The starting design is a nanobody that sits against its target, an ASCH domain-containing protein, across several strands and neighbouring loops.

Target sequence: MFHHLKILPEHFIPVLEGVKLAELRKNDRNYQVGDILVLCEWNGEYTGEACEREVVHVADVGSYLPGYVLLSMRVANEADNIPSK

Starting nanobody: QLQLVESGGGLVQAGGSLRLSCTASGFSYTMGWFRQGPGKEREFVASILVRAGFTYYADSVKGRFTISRDNAKNTLYLQMNSLKSEDTAVYYCAASRRFRFFNADGFDYWGKGTRVTVSS

In silico complex, binder last:
């Protein structure tokens, strides 16, 4: 399953750099291990930059934030290793 | 080296339709269409994320143009309906091995283009 998601530039850049390995999301999409997050950079409008990340673990964080999950993710393909600039 | 070959351009009357095709010789993560009208800069038309199938359109073509892809044939399509004289341009197929979906400088491979002329 592919999920088309908006991500703020301040979070997108650390994902590209391999520093940010998780996404905190409302579980309105029934995220599952093996799903692909298509993270599209968005700052009120799409910037034209994106990446793909594979979900490798889904943690229920409902005790802290009802209805949310913490999605652990990894690089899904070689294109995500190419510098954006 | 990825090669892109466009076809389907031609002369059409305003209000008419055309379907452009672009066959790719290899894999890419993003494909799209750009166009360059007479005396104008090249502009984004539409793009598609090859695996996810999500599509993006310039405001000037939304509701009139549809981008699609046949993954088995490695072929990109642009269905152009309700054509206007301002749609007259050379249309370029483009591809990226990165997830760049509307900025031309993010596309690595380009076809030679196919001419579309819309008469009034």
């Amino acid at each position: 399953m592919f999920h088309h998601l908006k991500i703020l530039p301040e979070h997108f850049i650390p994902v590209l750099e391999g520093v940010k390995l998780a996404e905190l999301r409302k579980n309105d999409r029934n995220y599952q291990v093996g799903d692909i997050l298509v993270l599209c950079e968005w700052n009120g409008e799409y910037t034209g930059e994106a990446c793909e990340r594979e979900v490798v673990h889904v943690a229920d964080v409902g005790s802290y934030l009802p209805g949310y999950v913490l999605l652990s993710m990894r690089v899904a393909n070689e294109a995500d290793n190419i510098p954006s600039k | 080296q990825l090669q892109l070959v466009e076809s389907g351009g031609g002369l059409v009357q305003a209000g008419g339709s055309l379907r452009l095709s672009c066959t790719a010789s290899g894999f890419s993560y993003t494909m799209g269409w750009f166009r360059q009208g007479p005396g104008k800069e090249r502009e984004f038309v539409a793009s598609i994320l090859v695996r996810a199938g999500f599509t993006y359109y310039a405001d000037s073509v939304k509701g009139r143009f549809t981008i699609s892809r046949d993954n088995a044939k490695n072929t990109l399509y642009l269905q152009m309906n309700s054509l206007k004289s301002e749609d007259t341009a050379v249309y370029y197929c483009a591809a990226s091995r990165r997830f760049r979906f509307f900025n031309a400088d993010g596309f690595d491979y380009w076809g030679k283009g196919t001419r579309v002329t819309v008469s009034s």

Residues are numbered sequentially along each chain, not by an antibody scheme. Binder residues 51, 52, 54 and 56 cover target Phe2, His3, His4 and Val38. Binder residues 99 to 103 run along target Tyr46 to Glu52, while binder Tyr29 and Phe99 reach target Asn77 and Ala79. All structures and outcomes here are predicted by a model, and none was measured.

## Round 1: positions 29, 54 and 101

What happens when the binder takes Tyr29 to Ser, Phe54 to Ile and Phe101 to Leu together? Tyr29 touches target Asn77 and Ala79, and Phe54 covers target Phe2, His3, His4 and Val38. Phe101 lies against target Tyr46, Gly48, Glu49 and Ala50.

Computed binding goes up, and this variant becomes the running best. Ser29 has no steady contact, Ile54 keeps target His4 and Val38, and Leu101 keeps target Ala50 and a backbone hydrogen bond to Gly48. The reduced contacts do not explain the gain, and no single replacement can take the credit.

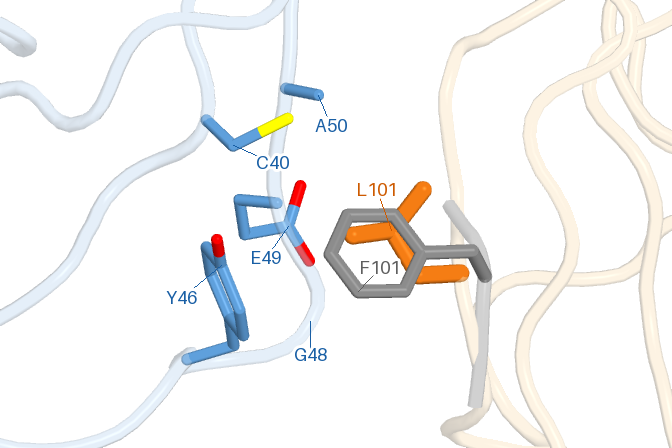
Binder Phe101 to Leu, with the old side chain gray, the new one orange, and target Cys40, Tyr46, Gly48, Glu49 and Ala50 blue. Each close-up shows one of several predicted models, with close polar atoms joined by dashes; the discussion ignores those that don't recur across predictions.

## Round 2: position 54

How does Ile54 to His fare, where isoleucine touches target His4 and Val38?

The calculation disfavors it. Histidine retains only target His4, and is probably too polar for this patch.

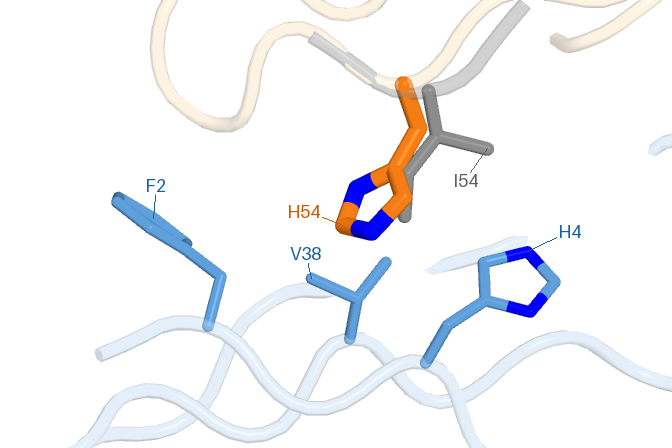
Ile54 to His beside target Phe2, His4 and Val38.

## Round 3: position 98

Binder Arg98 has no steady target contact, so what does Arg98 to Val do?

Computed binding goes down sharply, and the nanobody cannot be placed reliably. Contacts offer no explanation, though a branched valine may alter the loop's shape.

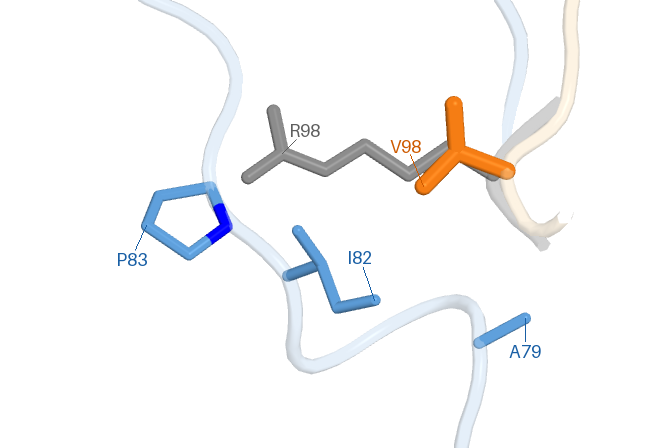
Arg98 to Val near target Ala79, Ile82 and Pro83.

## Round 4: positions 56, 101 and 103

What follows from combining Tyr56 to Phe, Leu101 to Asp and Asn103 to Ile? The old residues hydrogen-bond to target His4, Gly48 and Thr47 respectively, and Leu101 also touches target Ala50.

The set is strongly disfavored by the calculation, with no dependable bound structure. Removing two hydrogen-bonding groups or burying a charge could be responsible, but the effects cannot be separated.

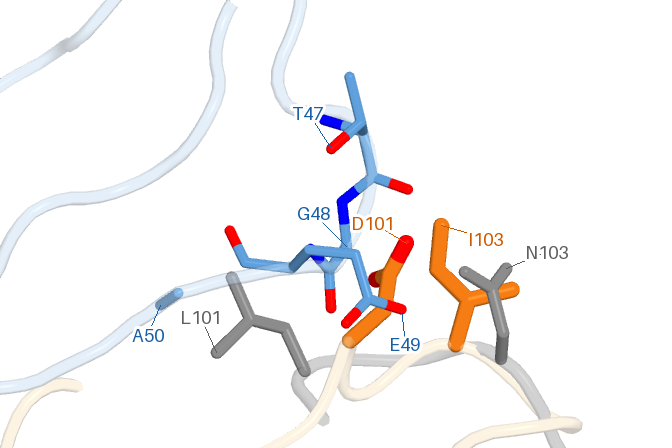
Leu101 to Asp and Asn103 to Ile, overlaid on the earlier pose beside target Thr47 to Ala50.

## Round 5: position 101

What about Leu101 to Pro, where leucine touches target Ala50 and pairs its backbone with target Gly48?

This is expected to reduce affinity greatly, and no clear binding arrangement emerges. Proline lacks an amide hydrogen and constrains the chain, so it probably disrupts the pairing.

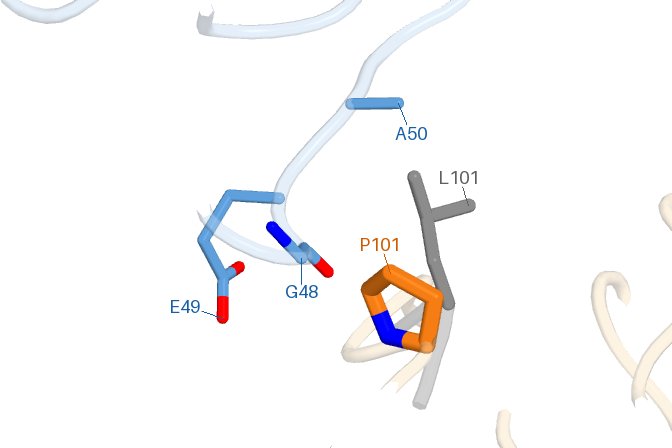
Leu101 to Pro, overlaid on the earlier pose beside target Gly48, Glu49 and Ala50.

## Round 6: position 99

Binder Phe99 rests on target Ala50, Cys51 and Glu52, with a backbone hydrogen bond to Ala50. How does Phe99 to Leu compare?

It is favored by the calculation and joins the running best. Leucine touches the same three residues without that bond. New hydrogen bonds link binder Ser29 and Arg97 to target Asn77, and binder Arg98 to target Ala79, suggesting that the smaller side chain lets its neighbours settle closer.

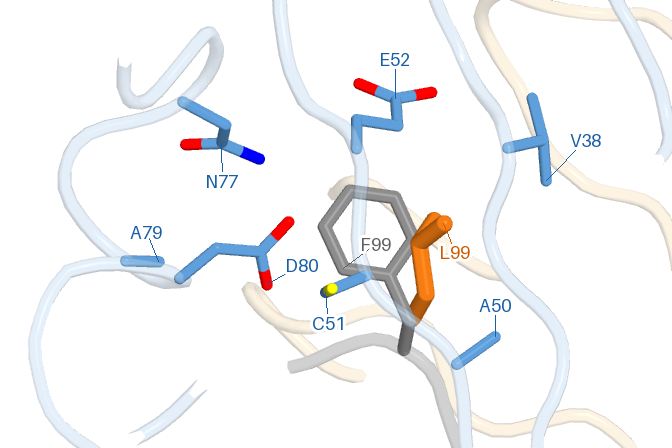
Phe99 to Leu among target Ala50, Cys51, Glu52, Asn77 and Ala79.

## Round 7: position 98

With binder Arg98 now bonded to the backbone of target Ala79, what does Arg98 to Lys do?

Computed binding is about level, so arginine stays. Lysine only grazes target Ala79, and both bonds to target Asn77 disappear. These bonds seem to matter little, and the contrast with valine suggests that a long, positive side chain suffices.

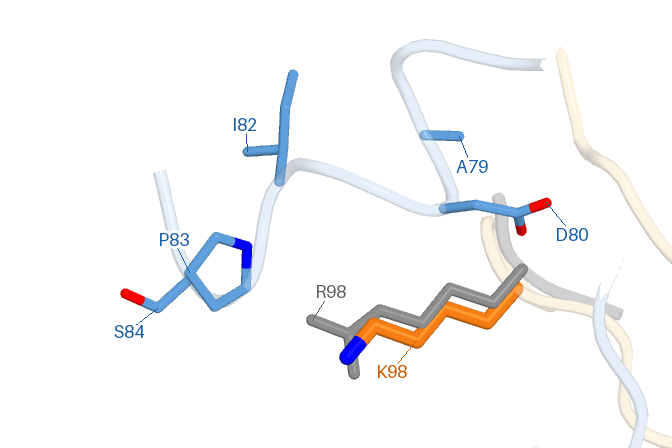
Arg98 to Lys near target Ala79, Asp80 and Ile82.

## Round 8: position 54

In the running best, Ile54 touches just His4 of the target. What is the effect of Ile54 to Val?

Computed binding goes down. Valine hardly reaches target His4, binder Tyr56 stops packing there, and binder Arg97 loses its bond to target Asn77. Valine is probably too short.

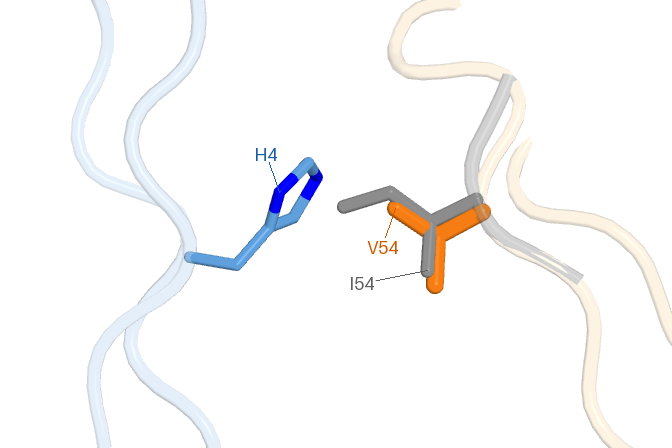
Ile54 to Val beside target His4.

## Round 9: positions 52, 54 and 102

How do Ala52 to Pro, Ile54 to Phe and Phe102 to His fare together? Ala52 touches target Phe2, Ile54 meets target His4, and Phe102 covers target Tyr46, Thr47 and Gly48.

The calculation strongly disfavors the combination and finds no trustworthy placement. A stiffened backbone at 52 or a more polar ring at 102 might be the cause, but this round isolates neither.

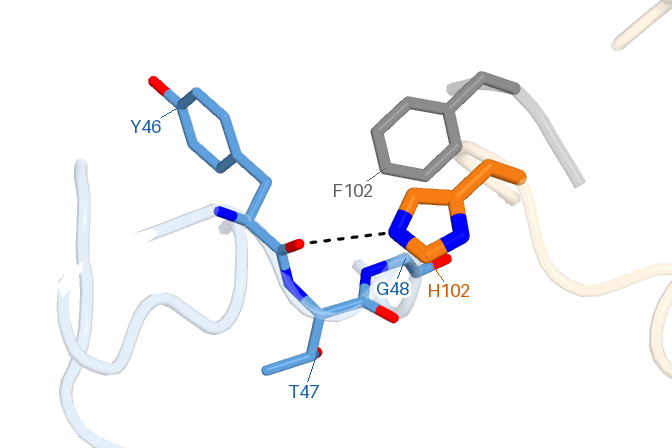
Phe102 to His beside target Tyr46, Thr47 and Gly48.

## Round 10: position 54

What does Ile54 to Phe do alone, given isoleucine's contact with target His4?

It is expected to enhance affinity and is carried forward. The ring, as in the starting design, spans target Phe2, His3, His4 and Val38. Binder Arg51 gains a bond to the backbone of target Ala76, while binder Arg97 and Arg98 lose their bonds and Leu101 leaves target Tyr46. Broader packing probably explains the gain, so round 1 may have improved despite its isoleucine.

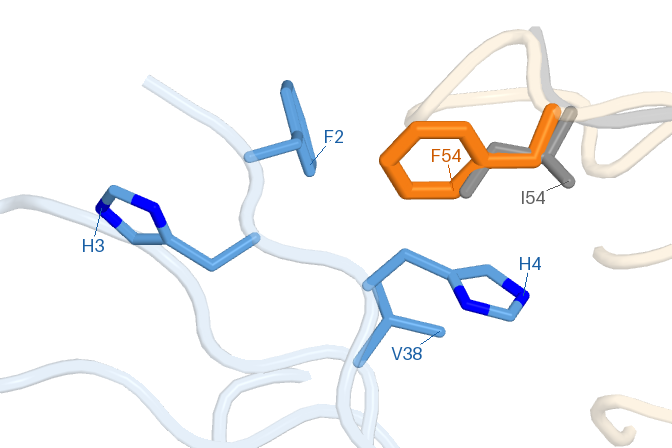
Ile54 to Phe against target Phe2, His3, His4 and Val38.

## Round 11: position 102

Binder Phe102 lies across target Tyr46, Thr47 and Gly48. What comes of Phe102 to Arg?

Computed binding drops steeply. Arginine finds no lasting contact, although binder Leu101 regains target Tyr46. A flexible, charged chain seems a poor substitute for a nonpolar ring on this loop.

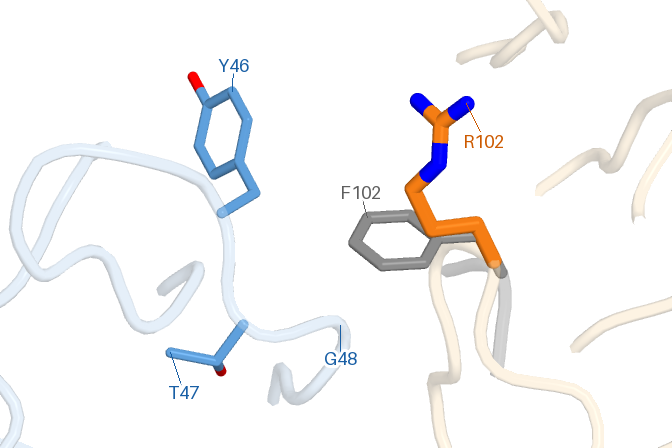
Phe102 to Arg beside target Tyr46, Thr47 and Gly48.

## Round 12: position 54

How does Phe54 to Gly fare, where the ring covers target Phe2, His3, His4 and Val38?

It is heavily disfavored by the calculation. Glycine merely brushes target His4, and the lost packing is the likely cost.

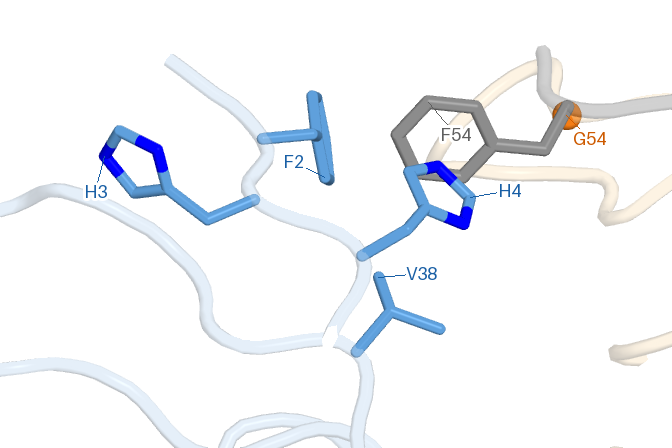
Phe54 to Gly beside target Phe2, His3, His4 and Val38.

## Round 13: position 102

Phe102 to Tyr adds a hydroxyl to the ring lying on target Tyr46, Thr47 and Gly48. What is the result?

A large reduction in affinity is expected. Tyrosine hydrogen-bonds to the backbone of target Tyr46 but leaves Thr47. Binder Leu101 trades target Ala50 for Tyr46, and binder Tyr56 stops packing against target His4. Accommodating the hydroxyl appears to shift the interface at a cost the new bond cannot repay.

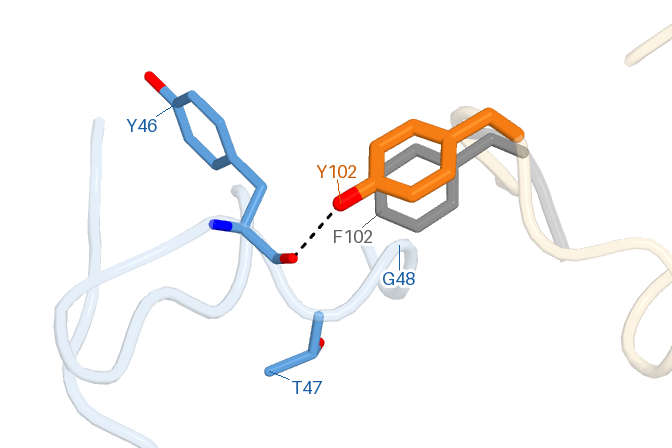
Phe102 to Tyr beside target Tyr46, Thr47 and Gly48.

## Round 14: position 101

Binder Leu101 now touches target Cys40, Gly48 and Ala50. How does Leu101 to Ile compare?

Computed binding falls a long way. Isoleucine keeps target Cys40 and the backbone bond to Gly48 but loses Ala50. Branching nearer the backbone probably fits poorly, even at equal size.

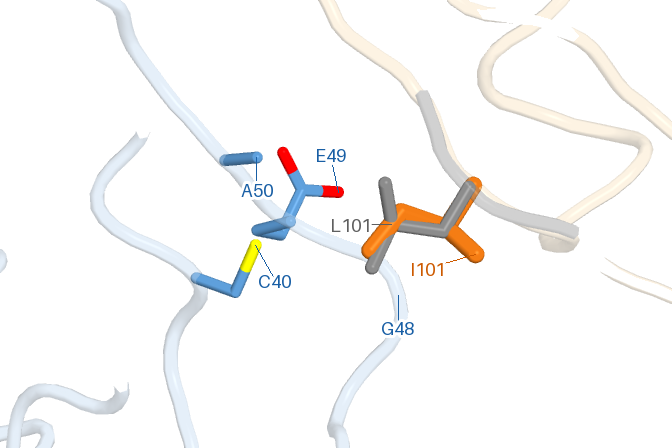
Leu101 to Ile among target Cys40, Gly48, Glu49 and Ala50.

## Round 15: position 100

What does Arg100 to Thr do, given arginine's salt bridge with target Glu49?

The calculation has no real preference, and arginine is retained. Threonine hydrogen-bonds to target Glu49 and the Gly48 backbone, and binder Asn103 also bonds to Glu49. These links plausibly compensate for the salt bridge.

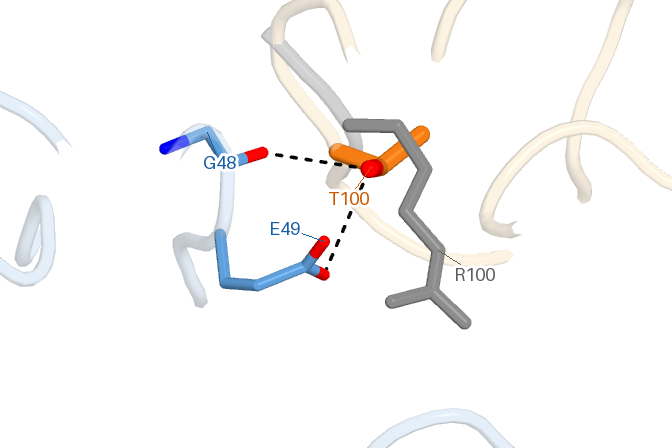
Arg100 to Thr beside target Gly48 and Glu49.

## Round 16: position 54

What happens with Phe54 to Met, at the ring's seat on target Phe2, His3, His4 and Val38?

Computed binding goes down sharply. Methionine reaches only target His4, binder Arg51 loses its bond to target Ala76, and binder Tyr56 loses its packing. The patch seems to need a broad, flat surface as well as hydrophobicity.

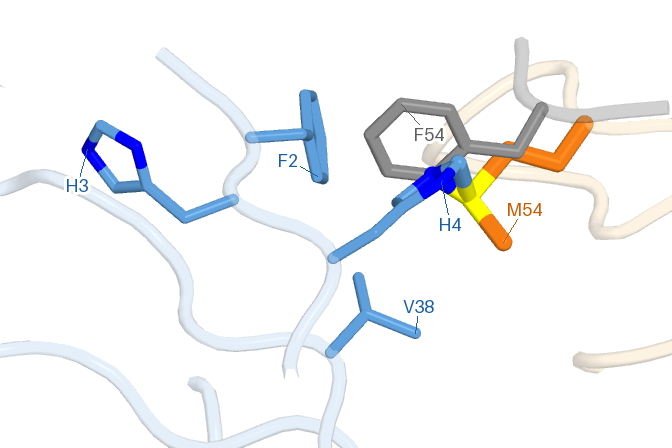
Phe54 to Met beside target Phe2, His3, His4 and Val38.

## Round 17: position 52

Binder Ala52 sits against target Phe2. How does Ala52 to Ser fare?

The calculation strongly disfavors it. Serine keeps that contact and adds a hydrogen bond to target His4, while binder Leu101 moves from target Ala50 to Tyr46. The cause is unclear, though burying a hydroxyl may be costly.

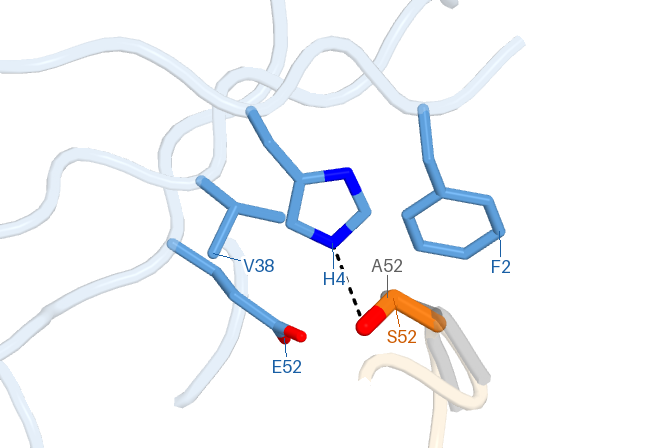
Ala52 to Ser among target Phe2, His4, Val38 and Glu52.

## What the target wants

The best design overall comes from round 10: QLQLVESGGGLVQAGGSLRLSCTASGFSSTMGWFRQGPGKEREFVASILVRAGFTYYADSVKGRFTISRDNAKNTLYLQMNSLKSEDTAVYYCAASRRLRLFNADGFDYWGKGTRVTVSS

It differs from the start by Tyr29 to Ser, Phe99 to Leu and Phe101 to Leu. Its computed binding is far stronger, and its interface is confidently predicted.

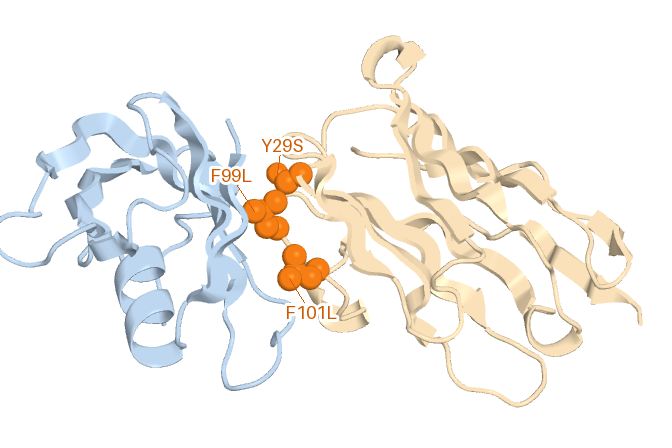
The final complex, with the target pale blue, the binder pale orange and side chains that differ from the start as orange spheres.

The predictions favor phenylalanine at binder position 54, over target Phe2, His3, His4 and Val38, and at 102, over target Tyr46 to Gly48. They favor leucine at 99, along target Ala50 to Glu52, and at 101, where the backbone pairs with target Gly48. A small, nonpolar alanine suits binder position 52.

The polar positions tested singly allow more choice: arginine or lysine at 98, and arginine or threonine at 100. Binder Ser29, Tyr56 and Asn103 supply hydrogen bonds whose individual worth is untested.

The predictions argue against smaller or flexible side chains at 54, valine at 98, proline or isoleucine at 101, and added polarity at 52 or 102, even when it brings a new hydrogen bond.